Engineer: The target is a TRAM domain-containing protein from Sphingomonadaceae, possibly just one domain of it. The site spans a helix and a neighbouring patch of strands and loops.

Target sequence: MDERLKTLQAQIIADQLAFNQATVGKRTRVLIEKPGRKPGQLVGKSPWLQSVHVYADGARIGDMIDVDIVSAGPNSLAGELTTRKEAA

Starting three-helix minibinder: QGDDDDRMRAARLRRRLRGKFRRHLLKRFLKRARDPEDRRIVVRILDRFVDRQFDRLSDRKIKFLAENLQ

Folding the sequences together gives this model.
């Protein structure tokens, strides 16, 4: 039934959005996987395999960096680079 | 000895990580789906997503998940 499928899809989208929104305000580790569309933008994955977009000039594919999550949609998170890489 | 043990350990780790991730998704998405047909559809959708995420897992990504996926 068409409405059954629509209901399930809406539930999945809402649950994805809720999970992503719960990440806003937190810092997460991100594995950088590819360049983004804009200059200096990179795309990576959180440990829960959320897509994270971040401007991180100087980082490279394969880097594992800490990212502060500032907003979220159903398909991805937007993050900011933690402003200092602590000596460690 | 070492190579076979490492290979078996890596395979076990990969299966454990995939299982943990899959169980977490199922727990979240099946909370509301009570009808067996709905549950079957949701499971199929989630399994394809899990397969996509784990299909070409590099050693770096496996290490990343092992260190960070709780």
């Amino acid at each position: 039934m068409d409405e059954r499928l629509k209901t399930l899809q809406a539930q999945i989208i809402a649950d994805q959005l809720a999970f992503n929104q719960a990440t806003v305000g937190k810092r997460t580790r991100v594995l950088i996987e590819k360049p983004g569309r804009k200059p200096g933008q990179l795309v990576g994955k959180s440990p829960w395999l959320q897509s994270v977009h971040v401007y991180a000039d100087g980082a490279r594919i394969g880097d594992m960096i800490d990212v502060d999550i500032v907003s979220a949609g159903p398909n991805s998170l937007a993050g900011e680079l933690t402003t200092r890489k602590e000596a460690a | 000895q070492g190579d076979d043990d490492d290979r078996m350990r890596a395979a076990r780790l990969r299966r454990r990580l995939r299982g943990k991730f899959r169980r977490h998704l199922l727990k979240r998405f099946l909370k509301r789906a009570r009808d067996p047909e709905d549950r079957r559809i949701v499971v199929r959708i989630l399994d394809r997503f899990v397969d996509r995420q784990f299909d070409r897992l590099s050693d770096r990504k496996i290490k990343f998940l092992a260190e960070n996926l709780q």

How do they meet?

Analyst: All structures and binding effects here are computed estimates that only experiments could confirm. Binder helices 1 and 2 lie against the target helix from R4 to F19, while binder helix 3 covers the strands around target L31 and the loop at P47. Each variant is compared with the template, meaning the best design so far.

Engineer: What does F49->R do in binder helix 2?

Analyst: Binder F49 has no consistent partner on the target. With arginine, the modelled interface improves, and this variant becomes the template. R49 hydrogen-bonds to target Q16, so a long polar side chain probably suits that amide better than a ring does.

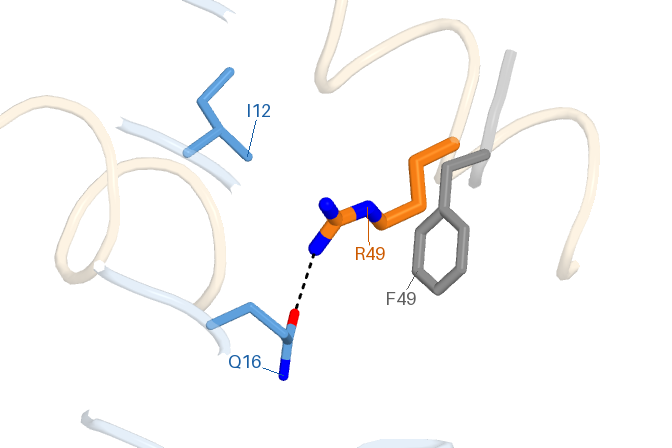
Binder F49->R near target I12 and Q16, with the old side chain gray, the new one orange and target residues blue. Throughout, dashed lines are the polar contacts of just the one model drawn; the text follows the consensus of the predictions, so the two can differ.

Engineer: How about H24->F/L65->H?

Analyst: Binder H24, in helix 1, rests on target W48, and L65, in helix 3, on target P47. The modelled interface deteriorates, so the template stays. F24 adds target F19, while H65 reaches target L49 and hydrogen-bonds to the P47 backbone. However, binder R60 loses target L31 and binder F64 loses target K45, suggesting that helix 3 sits less well.

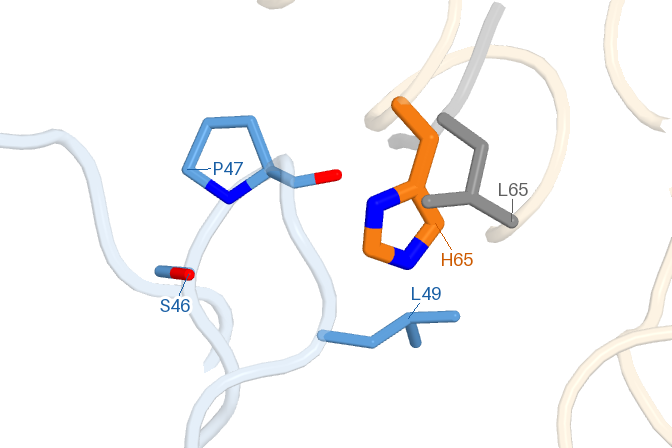
Binder L65->H beside target S46, P47 and L49.

Engineer: And D38->Y/L69->V?

Analyst: In helix 2, binder D38 forms a salt bridge with target R4 and touches L8; binder L69, near the chain's end, grazes target P47. The modelled interface deteriorates sharply, and neither mutation is kept. No reliable binding arrangement emerges. Removing the charge that pairs with R4 is a plausible cause, though the mutations cannot be separated.

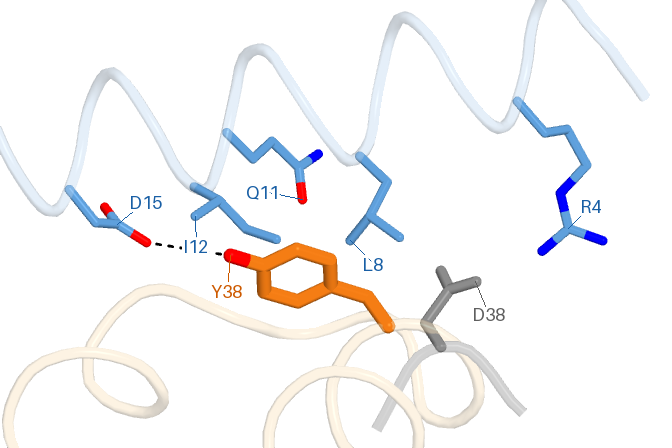
Binder D38->Y with target R4, L8, Q11, I12 and D15.

Engineer: What happens with H24->T/R49->V?

Analyst: These replace the histidine on target W48 and the arginine bonded to target Q16. There is a large deterioration in the modelled interface, and the template stands. T24 still touches W48, but V49 finds no lasting partner. Valine's side chain cannot hydrogen-bond, and both new residues branch close to the backbone, which may strain their helices.

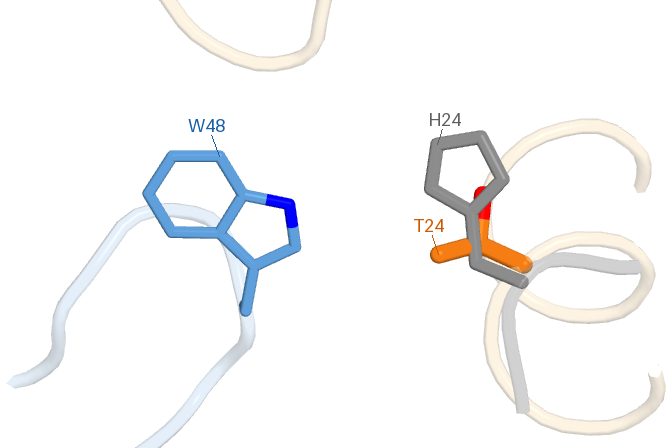
Binder H24->T next to target W48.

Engineer: What about K61->T, in helix 3?

Analyst: Binder K61 lies against target L31 and forms a salt bridge with E33. The modelled interface is essentially unchanged, so lysine stays. T61 keeps the L31 contact and hydrogen-bonds to E33, so a neutral polar group can apparently stand in for the charge.

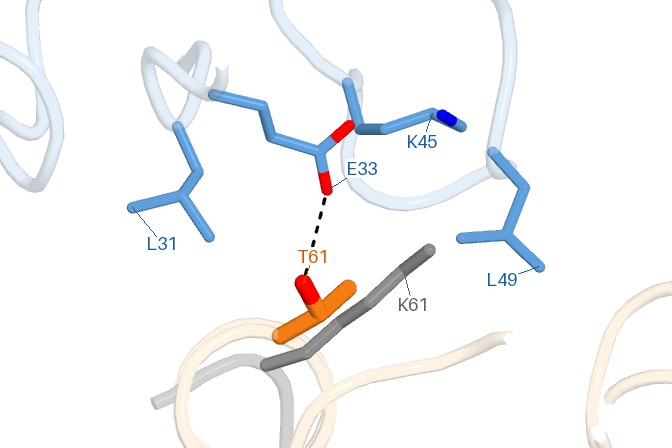
Binder K61->T among target L31, E33, K45 and L49.

Engineer: How does R49->L/N68->E fare?

Analyst: Binder R49 bonds to target Q16, and N68, in helix 3, touches target R29 and P47. The modelled interface deteriorates severely, and the pair is dropped. The binder cannot be placed with confidence, leaving no contacts to interpret. A preference for a polar residue at binder position 49 would fit the earlier variants, but this pair does not isolate it.

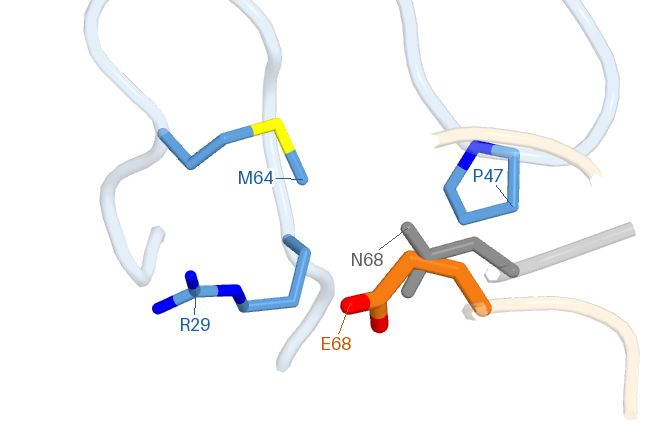
Binder N68->E near target R29, P47 and M64.

Engineer: What does F64->H change?

Analyst: Binder F64 extends from helix 3 into a patch formed by target R29, V30, L31, K45, S46, P47 and M64. With histidine the modelled interface deteriorates greatly, so phenylalanine remains. No dependable placement is predicted. The smaller, more polar ring probably cannot cover this largely nonpolar surface as well.

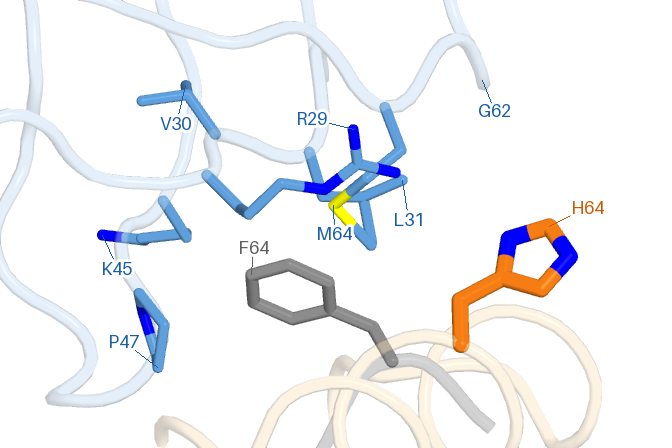
Binder F64->H amid target R29, V30, L31, P47 and M64.

Engineer: And F21->Y/D38->Y?

Analyst: Binder F21, in helix 1, sits on target W48 and L49, while D38 meets target R4 and L8. The modelled interface deteriorates steeply, and the template holds. Both tyrosines keep the nonpolar contacts, but position 38 loses its salt bridge and binder E37 also leaves R4. At target D15, binder R28 takes over a salt bridge from R32. Both variants with Y38 fare badly, which points toward the lost charge, although each carries another mutation.

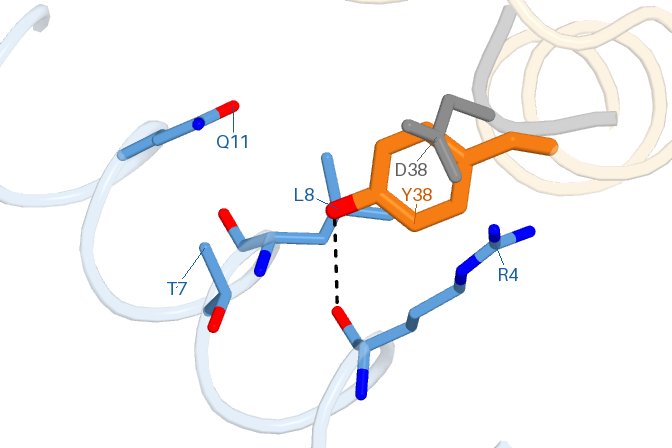
Binder D38->Y alongside target R4, T7, L8 and Q11.

Engineer: What comes of Q53->W, in helix 2?

Analyst: Binder Q53 touches target L49. The modelled interface deteriorates by a wide margin, so glutamine stays. W53 still touches L49, binder L57 joins it there, and binder K61 settles against target E33. These contacts do not explain the decline.

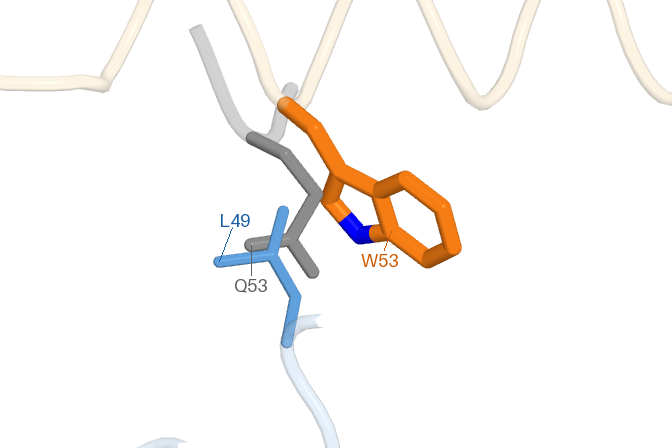
Binder Q53->W beside target L49.

Engineer: How about R32->Q/R60->K?

Analyst: Binder R32, in helix 1, touches target Q11 and pairs with the charge of D15. Binder R60, in helix 3, lies on target L31 and G62. Here the modelled interface deteriorates, and both arginines are retained. Q32 loses steady contact, and K60 gives up L31 while hydrogen-bonding to the G62 backbone. Binder R28 picks up the salt bridge to D15, but that may not offset the shorter reach of the new side chains.

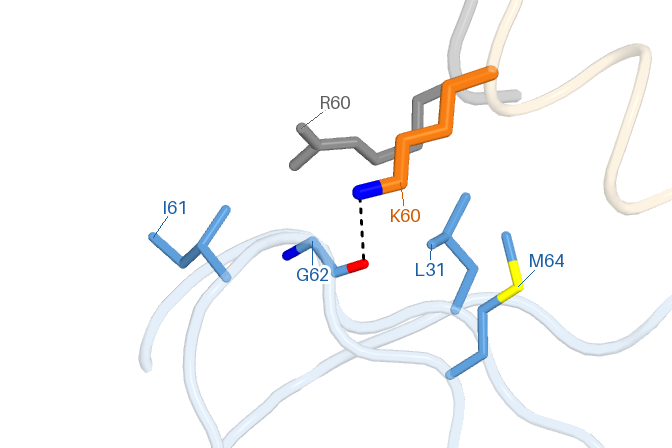
Binder R60->K with target L31, I61, G62 and M64.

Engineer: What does H24->A/L65->V do?

Analyst: The original residues contact target W48 and P47, respectively. The modelled interface holds about level, and the template is unchanged. A24 still reaches W48, while V65 only brushes target P47 and L49. Binder L57 gains L49 and binder R60 bonds to the target G62 backbone, perhaps compensating. Neither mutated position seems to require a large side chain.

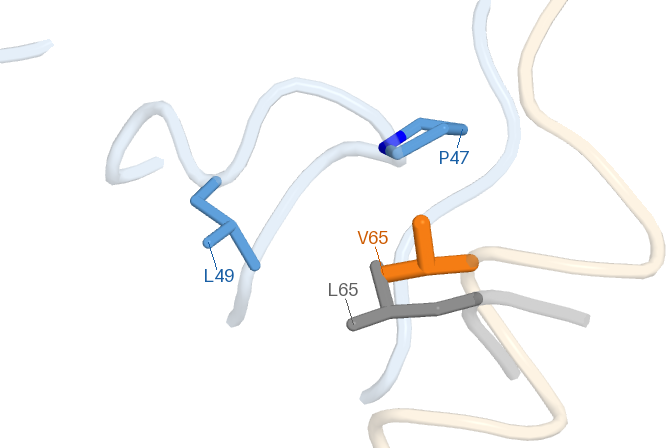
Binder L65->V near target P47 and L49.

Engineer: And F29->V/N68->E?

Analyst: Binder F29, in helix 1, lies against target D15 and Q16, and N68 against target R29 and P47. The modelled interface improves, making this the template. E68 keeps those contacts and adds a salt bridge to target R29, while V29 retains only D15. Binder R28 now pairs with D15 and binder L46 reaches target I12, although R49 loses its bond to Q16. Better charge matching and less bulk against the target helix may both help. E68 is evidently tolerable here, which casts more suspicion on the leucine in R49->L/N68->E.

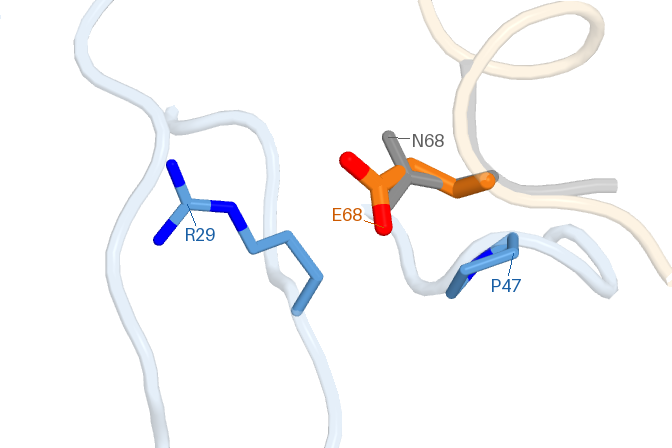
Binder N68->E beside target R29 and P47.

Engineer: What happens with I45->L/E68->R?

Analyst: Binder I45, in helix 2, touches target I12, and E68 contacts target P47 and pairs with R29. The modelled interface deteriorates, so neither mutation carries forward. L45 keeps I12 and adds target L5. R68 bonds instead to the target G62 backbone, and binder F64 loses target R29, V30 and S46. Repulsion between the arginines plausibly shifts helix 3, though leucine may contribute to the decline.

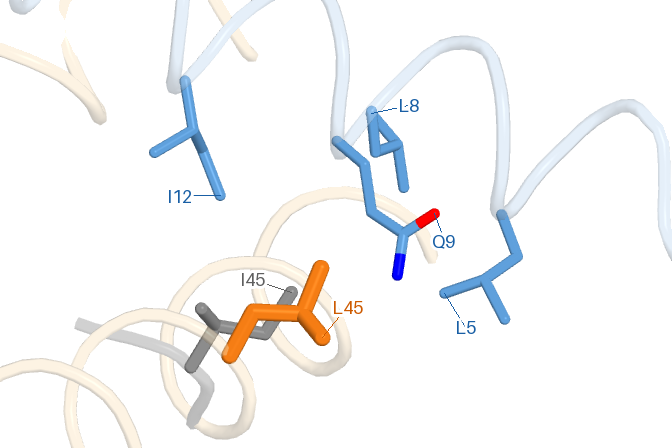
Binder I45->L among target L5, L8, Q9 and I12.

Engineer: How does R28->V/R60->L fare?

Analyst: Binder R28, in helix 1, rests on target F19 and forms the salt bridge with D15; R60 covers target L31 and G62. Deterioration of the modelled interface is large, and the template stays. V28 keeps only F19 and L60 only L31. Each arginine probably offers both a nonpolar stem and a far-reaching polar tip, and the replacements mimic only the stem.

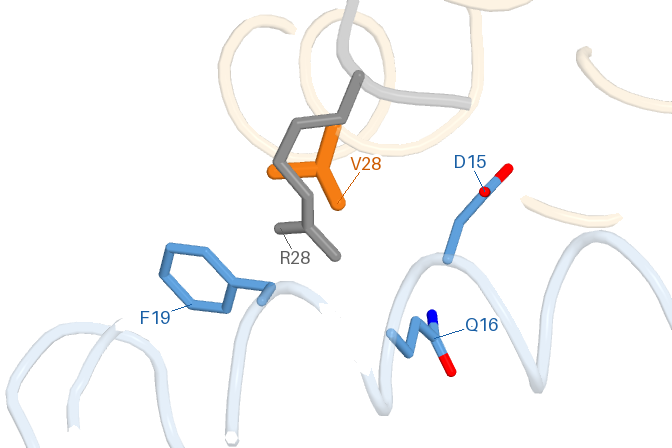
Binder R28->V with target D15, Q16 and F19.

Engineer: What about L69->Y?

Analyst: In this template, binder L69 nestles against target P47 and W48. The modelled interface deteriorates heavily, so leucine is kept. Y69 preserves both contacts and even hydrogen-bonds to the P47 backbone. The contacts leave this result unexplained, though the ring may be too bulky.

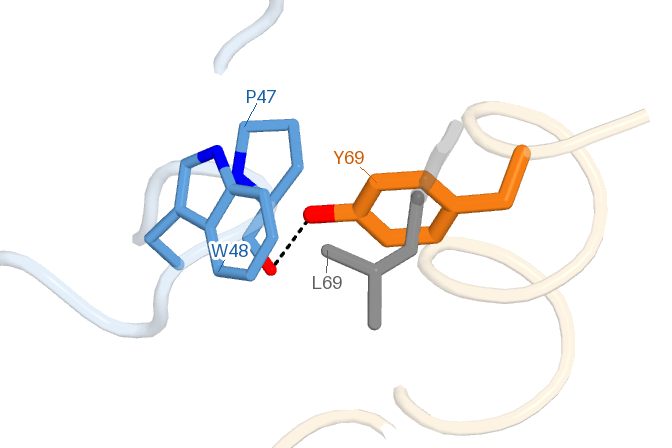
Binder L69->Y next to target P47 and W48.

Engineer: And R32->K?

Analyst: Binder R32 no longer has a steady target partner in this template. The modelled interface stays much the same, and arginine remains. K32 has no partner either, so the swap likely just preserves an exposed charge. The bond from binder R49 to target Q16 returns without evident benefit.

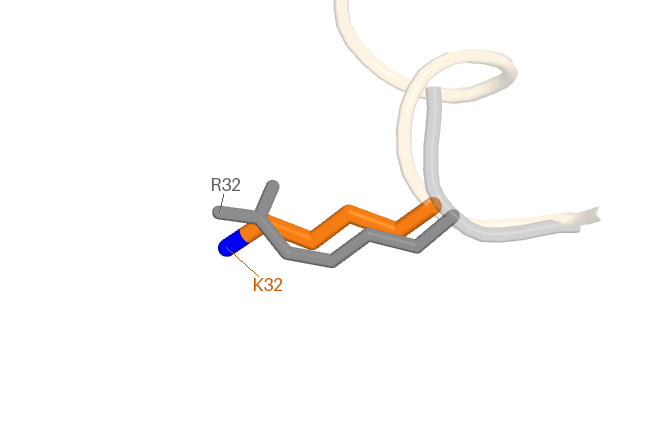
Binder R32->K, with no target residue close enough to draw.

Engineer: What does K63->R/L65->V do in helix 3?

Analyst: Binder K63 makes no lasting target contact, while L65 touches target P47 and L49. With this pair the modelled interface improves, and both mutations enter the template. R63 also lacks a partner, and V65 keeps only L49. Elsewhere, binder F54 gains L49 and binder R60 hydrogen-bonds to the target G62 backbone. The helices may settle more favorably, but valine gives no gain in H24->A/L65->V, so neither mutation earns the credit alone.

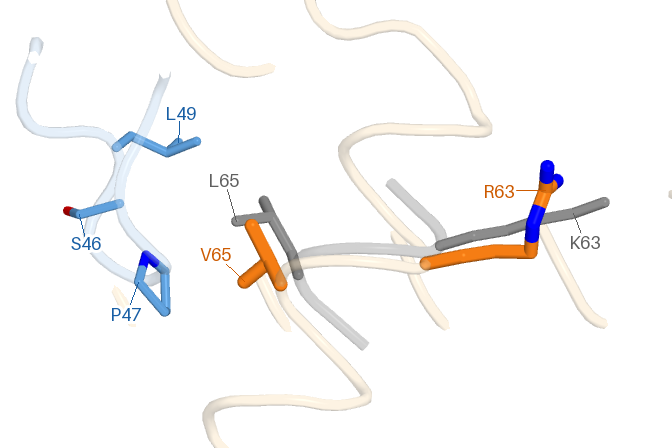
Binder K63->R/L65->V with target S46, P47 and L49.

Engineer: How about H24->E?

Analyst: Binder H24 now touches target F19 and W48. The modelled interface shows no real change, so histidine stays. E24 loses F19 but keeps W48, as does every residue tried here, suggesting that this contact needs no ring.

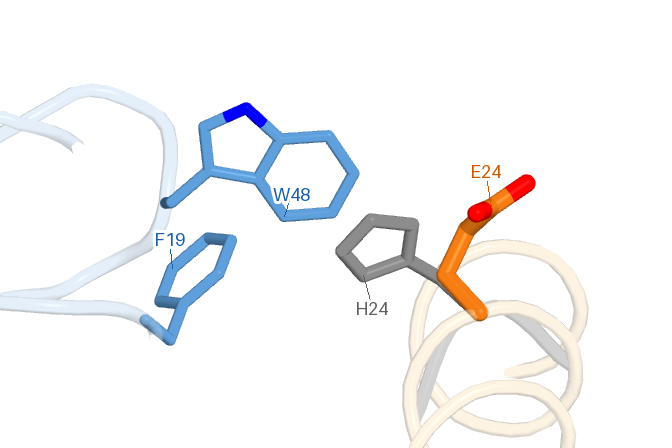
Binder H24->E near target F19 and W48.

Engineer: Which design is best overall?

Analyst: The template carrying F29->V/F49->R/K63->R/L65->V/N68->E. Its modelled interface improves greatly on the starting one and is predicted with confidence.

Final sequence: QGDDDDRMRAARLRRRLRGKFRRHLLKRVLKRARDPEDRRIVVRILDRRVDRQFDRLSDRKIRFVAEELQ

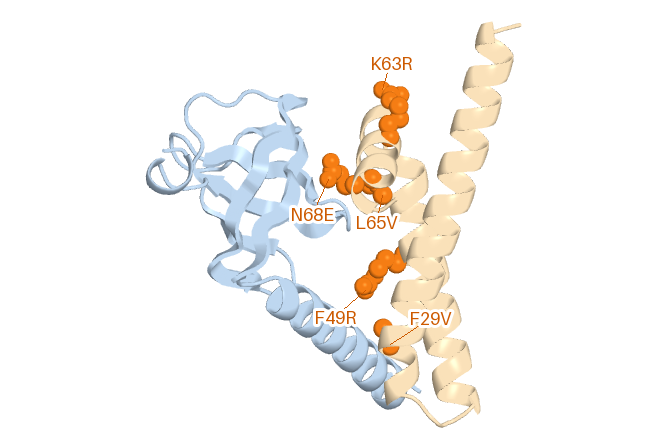
The final complex, with the target pale blue, the binder pale orange and side chains that differ from the start as orange spheres.

Engineer: So what does this target want from a binder?

Analyst: The predictions favor nonpolar packing bordered by matching charges. Binder position 64 calls for a hydrophobic ring against target V30, L31, P47 and M64. Binder F21, F54, L57, V65 and L69 cover target P47 to L49, while binder I41, V42, I45 and L46 supply aliphatic side chains for target L8 and I12.

Around these, they favor acids at binder 35 and 38 facing target R4, an acid at 68 facing target R29, and arginines at 28 and 60 for target D15 and the G62 backbone. That evidence comes from contacts and paired mutations. Arginine is preferred over phenylalanine at binder 49, and either lysine or threonine at 61 serves target E33.

The predictions argue against histidine at binder 64, bulky aromatics at 53 and 69, and removing or reversing the charges at 28, 38 and 68. An added contact or hydrogen bond does not by itself mean stronger predicted binding.